A tyrosine on one of the target's helices meets both chains of the starting antibody, with a pair of phenylalanines on a strand nearby. The target is a winged helix-turn-helix domain-containing protein from the TACK group, possibly one domain of it.

Target sequence: MMEPYRILVILRYANALDEKRALSMKEIADYLRLDYNIVKKIVEKLYGEEMIFFDGERVWLSPKGFLSALKSYS

Starting antibody Fv: VH: EVQLVESGGGLVQPGGSLRLSCAASGFTLNKAIIHWVRQAPGKGLEWVASIALILGTTYYADSVKGRFTISADTSKNTAYLQMNSLRAEDTAVYYCARDYGPSLAYWGQGTLVTVSS VL: DIQMTQSPSSLSASVGDRVTITCRASQRVLYYYSNAWYQQKPGKAPKLLIYSASTLPSGVPSRFSGSRSGTDFTLTISSLQPEDFATYYCQQIYGPKSRTFGQGTKVEIK

Nothing here is measured in a laboratory: all structures and outcomes are computed. Numbering is sequential along each chain, and residues without a VH or VL label belong to the target. Each step is compared with the baseline, the best design up to that point.

Problem: What does the replacement VH L55Y do in CDR-H2?

Solution: The modelled interface deteriorates. VH Leu55 nestles against Lys40, Val43, Glu44 and Phe54, where a helix meets a strand. With tyrosine, the model cannot place the antibody reliably. A longer, rigid ring with a polar tip may fit this spot less well than leucine.

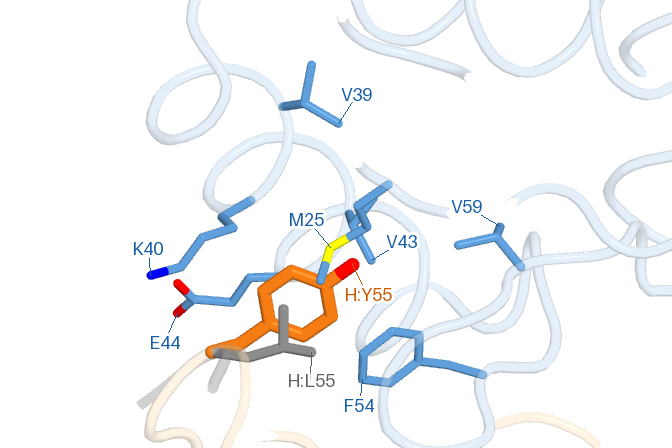
VH L55Y overlaid on the baseline pose near Lys40, Val43, Glu44 and Phe54, with the old side chain gray, the new one orange and target residues blue. In every panel, a dashed line is a polar contact in that particular model; the discussion ignores those that don't recur across predictions.

Problem: How do VH K31I in CDR-H1 and VH T57P in CDR-H2 fare together?

Solution: The variant is a poorer predicted binder. VH Lys31 skims Asp55, Gly56 and Glu57, while VH Thr57 rests on Glu44. The variant's position is uncertain. Losing a positive charge near acidic residues could matter, as could proline's constraint on the loop.

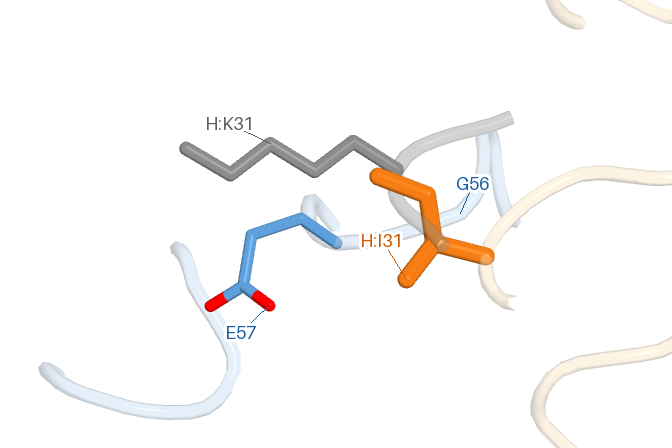
VH K31I beside Gly56 and Glu57.

Problem: What follows from VH I54P in CDR-H2 with VL Y51H in the framework?

Solution: Binding is less likely, by the model. VH Ile54 lies against Met25, Lys40 and Phe54, and its backbone hydrogen-bonds to Lys40; VL Tyr51 only grazes Glu19. No dependable arrangement emerges for the variant. Proline might distort a well-engaged loop, but histidine's share is unknown.

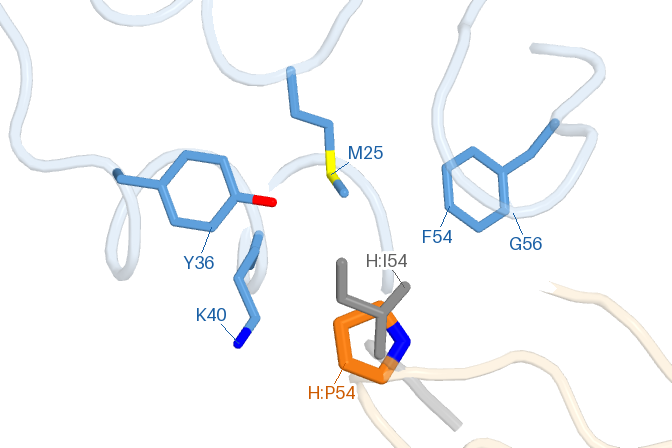
VH I54P overlaid on the baseline pose near Met25, Lys40 and Phe54.

Problem: What happens with VL T55R in CDR-L2 and VL Y94L in CDR-L3?

Solution: The modelled interface improves, and this becomes the baseline. VL Thr55 has no consistent partner, whereas arginine leans on Asp18 and forms salt bridges with Asp18 and Glu19, despite the positive Lys20 nearby. VL Leu94 keeps tyrosine's faint contact with Glu50 and Phe53 and also brushes Ser62. The hydrogen bond from VL Arg99 to Tyr47 disappears. Charge pairing with the acidic loop is a plausible explanation, though neither replacement is tested alone.

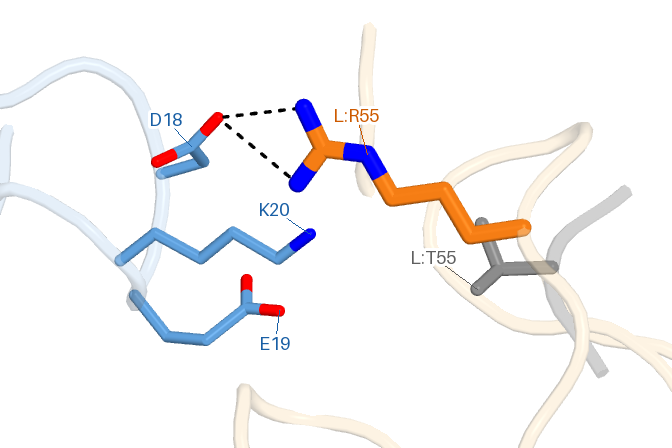
VL T55R beside Asp18, Glu19 and Lys20.

Problem: What is the effect of VH G101Y in CDR-H3?

Solution: This is a much poorer predicted binder. VH Gly101 lightly touches Glu19 and Trp60, and with tyrosine the model finds no convincing placement. The ring may lack room, or the loop may rely on a backbone shape that glycine adopts easily.

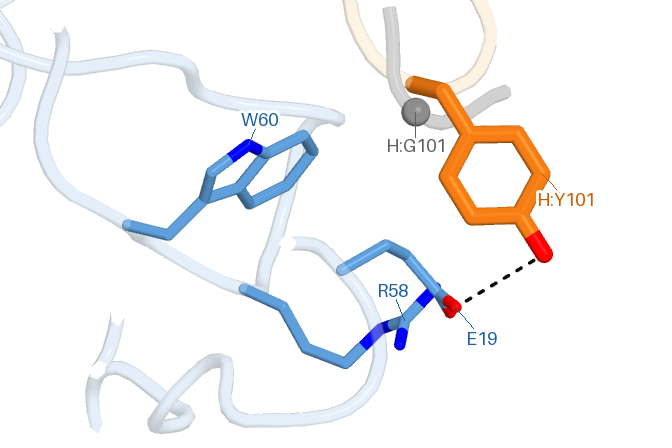
VH G101Y near Glu19, Arg58 and Trp60.

Problem: How does the design respond to VH D99F in CDR-H3?

Solution: The modelled interface holds about level, and the baseline stays. VH Asp99 grazes Phe54, whereas phenylalanine settles against Asp55. VH Leu55 gains contact with Met25, but VH Pro102 loses Phe53. These changes may simply cancel.

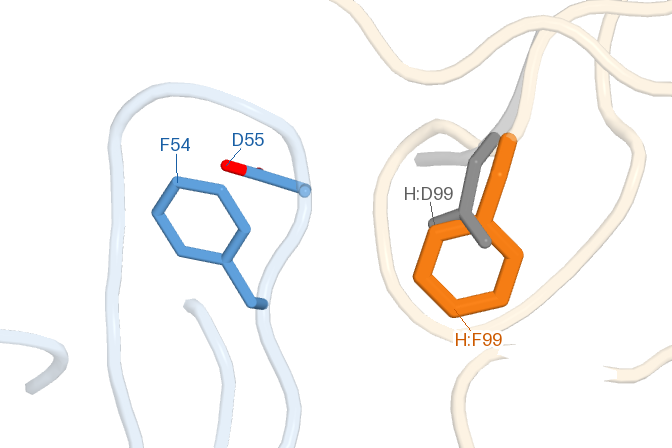
VH D99F beside Phe54 and Asp55.

Problem: What comes of pairing VH I33Y in CDR-H1 with VL Y51E in the framework?

Solution: The pair is far less likely to bind, by the model. VH Ile33 sits against Tyr47, Phe54 and Asp55, and VL Tyr51 is at the fringe of Glu19. The variant cannot be positioned with confidence. Tyrosine could crowd the aromatic patch, and glutamate could repel Glu19; their effects cannot be separated.

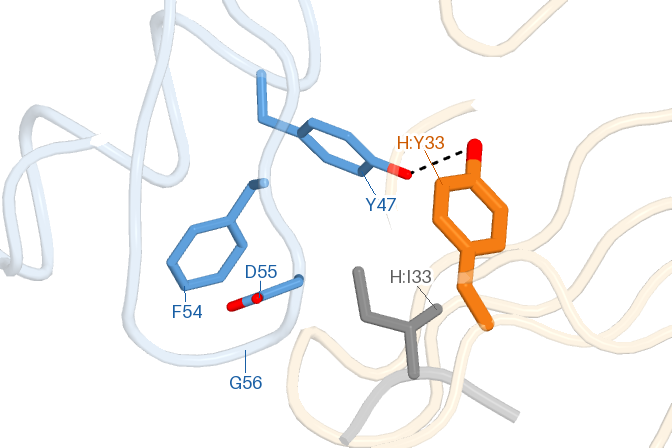
VH I33Y near Tyr47, Phe54 and Asp55.

Problem: What do VH L55W and VH Y59L do together in CDR-H2?

Solution: The modelled interface deteriorates sharply. In this baseline, VH Leu55 fits against Val43, Glu44, Tyr47 and Phe54, while VH Tyr59 covers Tyr47 and Gly48. The variant has no reliable placement. Tryptophan may be too bulky, consistent with the earlier tyrosine at VH 55, but removing the ring at VH 59 could also contribute.

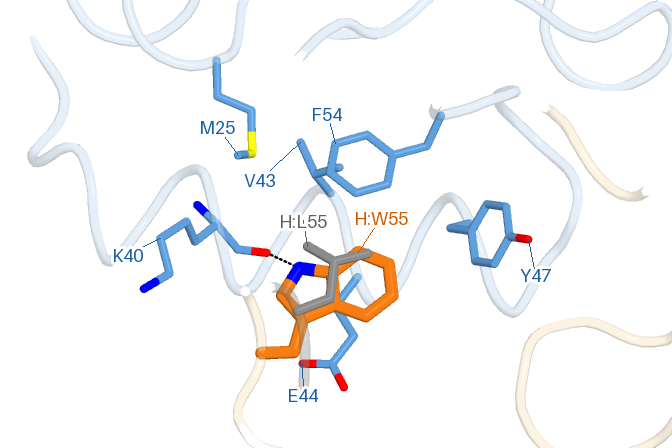
VH L55W among Val43, Glu44, Tyr47 and Phe54.

Problem: How does VH G101P in CDR-H3 combine with VL Y32R in CDR-L1?

Solution: The result is a poorer predicted binder. Proline presses on Glu19, where glycine only skims Glu19 and Trp60. VL Tyr32 rests on Pro63, but arginine finds no lasting partner. As with tyrosine, giving up glycine at VH 101 may strain the loop, although the arginine clouds that reading.

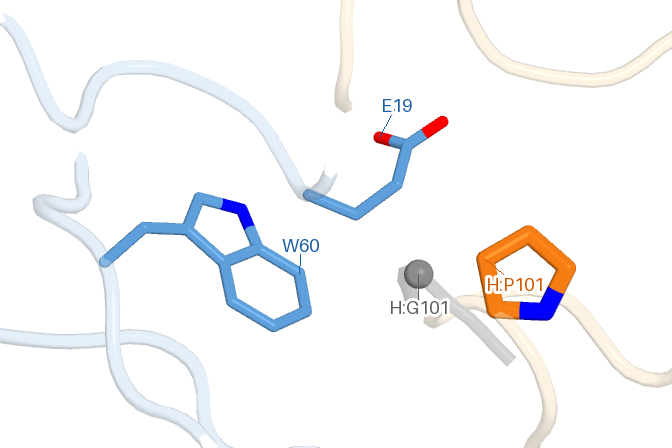
VH G101P beside Glu19 and Trp60.

Problem: What results from VL Y32F in CDR-L1 with VL S98L in CDR-L3?

Solution: By the model, binding becomes much less likely. Phenylalanine keeps the contact with Pro63 and adds Lys64 and Leu67. Leucine cannot make the hydrogen bond from VL Ser98 to Glu50 and only brushes that residue. Elsewhere, VH Ile33 gains Gly56 and VL Arg99 regains its bond to Tyr47. Losing a polar partner for Glu50 may outweigh these additions, but that replacement is not isolated.

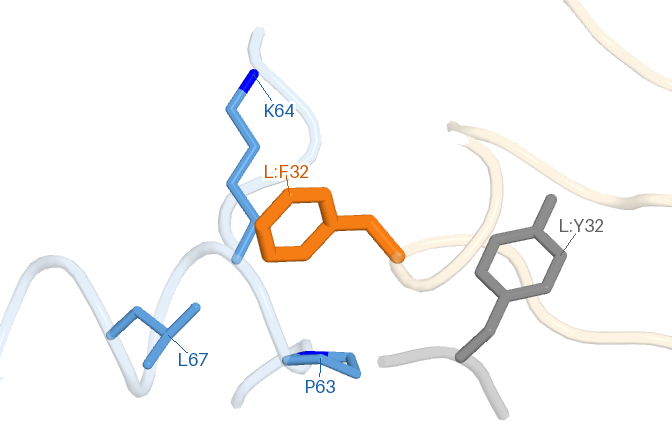
VL Y32F near Pro63, Lys64 and Leu67, with the old binder overlaid on the new pose.

Problem: What does VL G32 offer when the single replacement VL Y32G is made?

Solution: It makes a better predicted binder and becomes the baseline. The ring against Pro63 gives way to slight contacts with Leu17, Phe53 and Pro63. The backbones of VL Lys97 and VL Ser98 now hydrogen-bond to Glu50, while VH Ile33 loses Tyr47 and VH Ile54 loses Met25. The benefit seems indirect: a smaller, more flexible residue may let VL settle differently, bringing CDR-L3 onto Glu50.

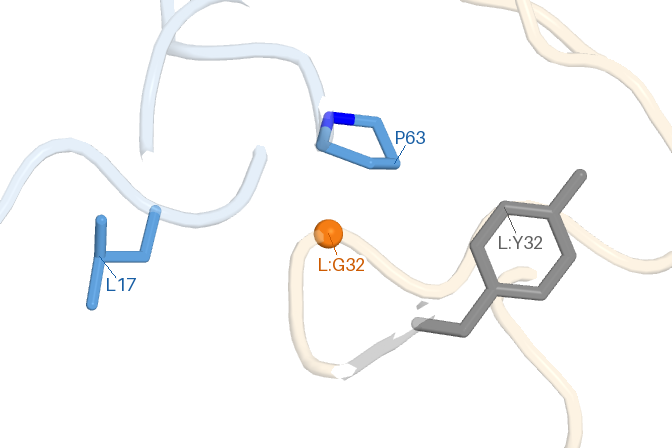
VL Y32G near Leu17 and Pro63.

Problem: What happens when VH D99F in CDR-H3 accompanies VL Y31I in CDR-L1?

Solution: The modelled interface deteriorates greatly. VL Tyr31 lies against Leu17 and Phe66, and VH Asp99 grazes Phe54; neither new side chain holds a consistent contact. VH Ile54 also loses Gly56. Since VH D99F is neutral on an earlier baseline, the drop may depend on the combination or on the changed surroundings.

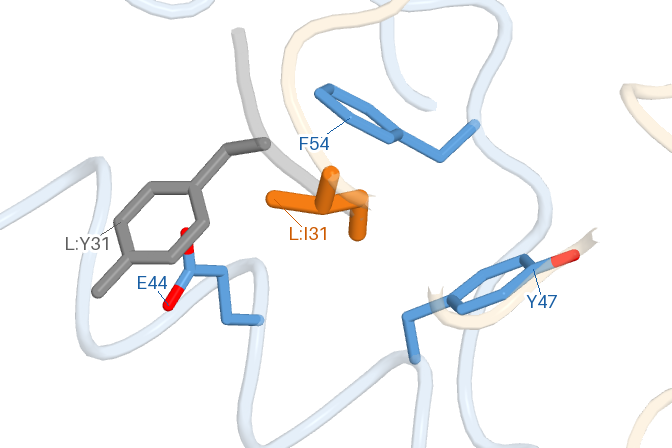
VL Y31I with Glu44, Tyr47 and Phe54, the old binder overlaid on the new pose.

Problem: How do VL S34G in CDR-L1 and VL I93R in CDR-L3 affect the design?

Solution: They give a far poorer predicted binder. Glycine loses the contact that VL Ser34 makes with Phe53. VL Ile93 brushes Phe53, and arginine only skims that ring and Tyr47. Contacts shift elsewhere: VH Ile33 gains Tyr47 and Gly56, VH Ile54 trades Gly56 for Met25, VH Tyr59 loses Gly48, and VL Pro96 loses Glu50. Uncovering Phe53 or placing a charge beside it could each be costly.

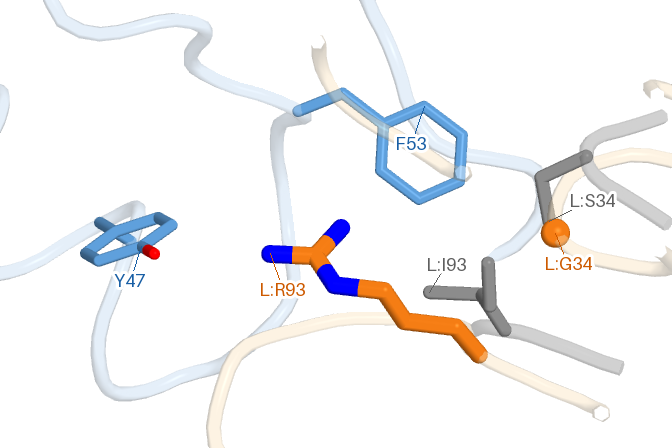
VL I93R and VL S34G near Tyr47 and Phe53.

Problem: What about VL L30D together with VL Y31I, both in CDR-L1?

Solution: The variant is about as likely to bind, by the model, so the baseline is kept. Neither leucine nor aspartate at VL 30 engages the target consistently. VL Ile31 retains tyrosine's contact with Phe66 but not with Leu17. A smaller hydrophobic side chain can apparently serve here, so losing the ring does not by itself explain the earlier drop with VH D99F.

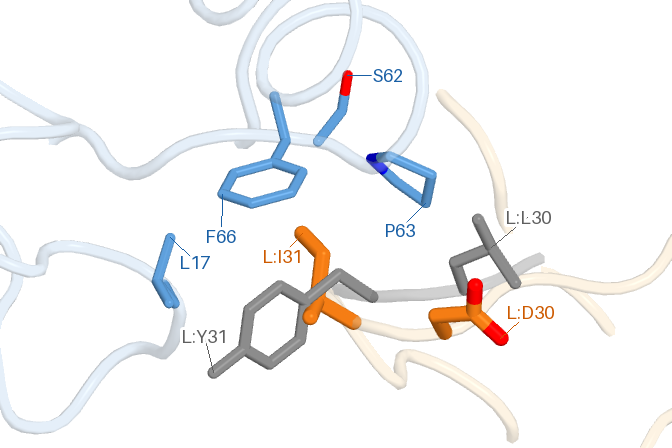
VL Y31I and VL L30D near Leu17, Pro63 and Phe66.

Problem: What does VL S34L do in CDR-L1?

Solution: The modelled interface deteriorates substantially. Leucine lies against Phe53 as serine does, but the backbone hydrogen bonds from VL Lys97 and VL Ser98 to Glu50 vanish. The extra bulk may hold CDR-L3 away from the target. Together with the glycine variant, this suggests that serine is a good size for the space.

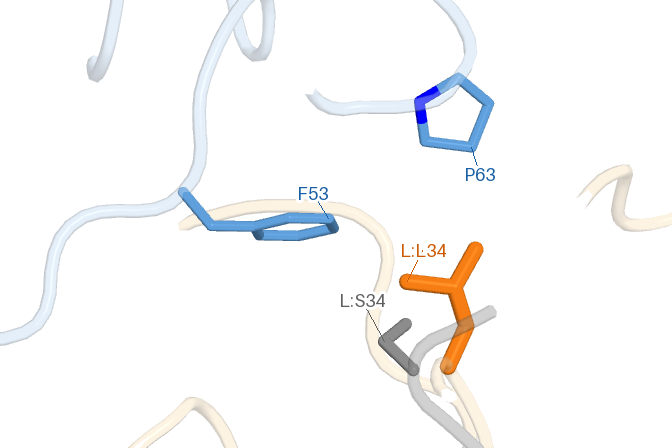
VL S34L beside Phe53 and Pro63.

Problem: How does VH I54S fare in CDR-H2?

Solution: The design is less likely to bind, by the model. VH Ile54 rests against Phe54 and Gly56, whereas serine hydrogen-bonds to the backbone of Gly56. VH Ile33 regains Tyr47, as does VL Arg99 through a hydrogen bond, and VH Leu55 trades Tyr47 for Met25. VH Tyr59 loses Gly48 and VL Pro96 loses Glu50. The new bonds apparently cannot make up for the lost nonpolar contact.

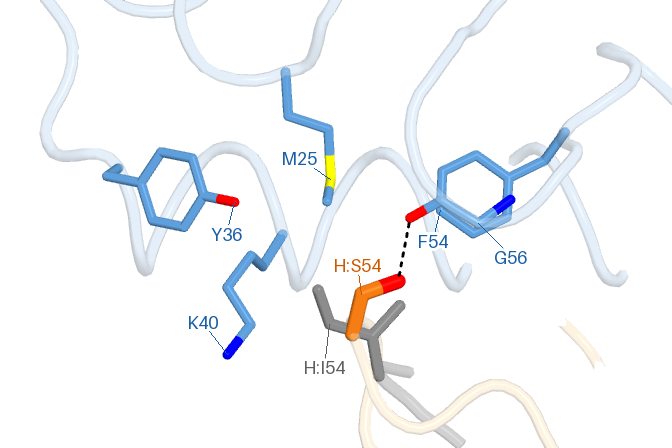
VH I54S near Met25, Phe54 and Gly56.

The best design overall carries VL Y32G, VL T55R and VL Y94L. It is a far better predicted binder than the start, with moderate confidence in its modelled interface.

Final sequence: VH: EVQLVESGGGLVQPGGSLRLSCAASGFTLNKAIIHWVRQAPGKGLEWVASIALILGTTYYADSVKGRFTISADTSKNTAYLQMNSLRAEDTAVYYCARDYGPSLAYWGQGTLVTVSS VL: DIQMTQSPSSLSASVGDRVTITCRASQRVLYGYSNAWYQQKPGKAPKLLIYSASRLPSGVPSRFSGSRSGTDFTLTISSLQPEDFATYYCQQILGPKSRTFGQGTKVEIK

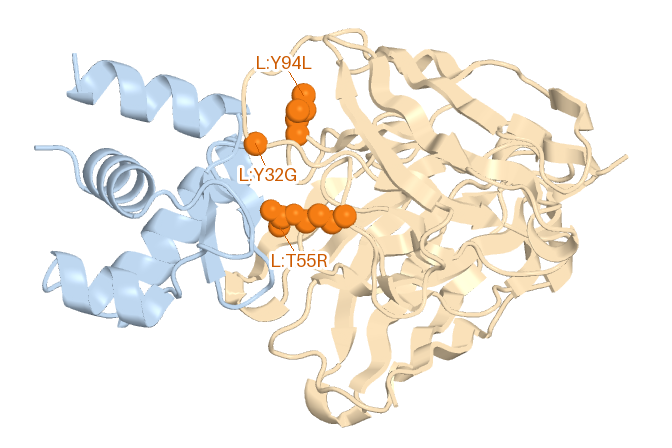
The final complex, with the target pale blue, the binder pale orange and side chains that differ from the start as orange spheres.

For this target, the predictions favor medium-sized aliphatic side chains around Phe54, supplied by VH Ile33, VH Ile54 and VH Leu55. Tyr47 is covered by VH Leu55, VH Tyr59 and VL Pro96, and Phe53 by VH Pro102 and the small VL Ser34. A hydrophobic residue at VL 31 meets Phe66. The acidic edges appear to want polar partners: VL Arg55 for Asp18 and Glu19, VL Ser52 for Glu19, and the VL Ser98 side chain plus the CDR-L3 backbone for Glu50. Glycine is favored at VL 32 and VH 101.

The predictions argue against large rings at VH 55 and VH 101, leucine at VL 34, and serine at VH 54. Less certainly, because these come only in pairs, they discourage proline in CDR-H2, tyrosine at VH 33, a negative charge beside Glu19, a positive one beside Phe53, and leucine at VL 98.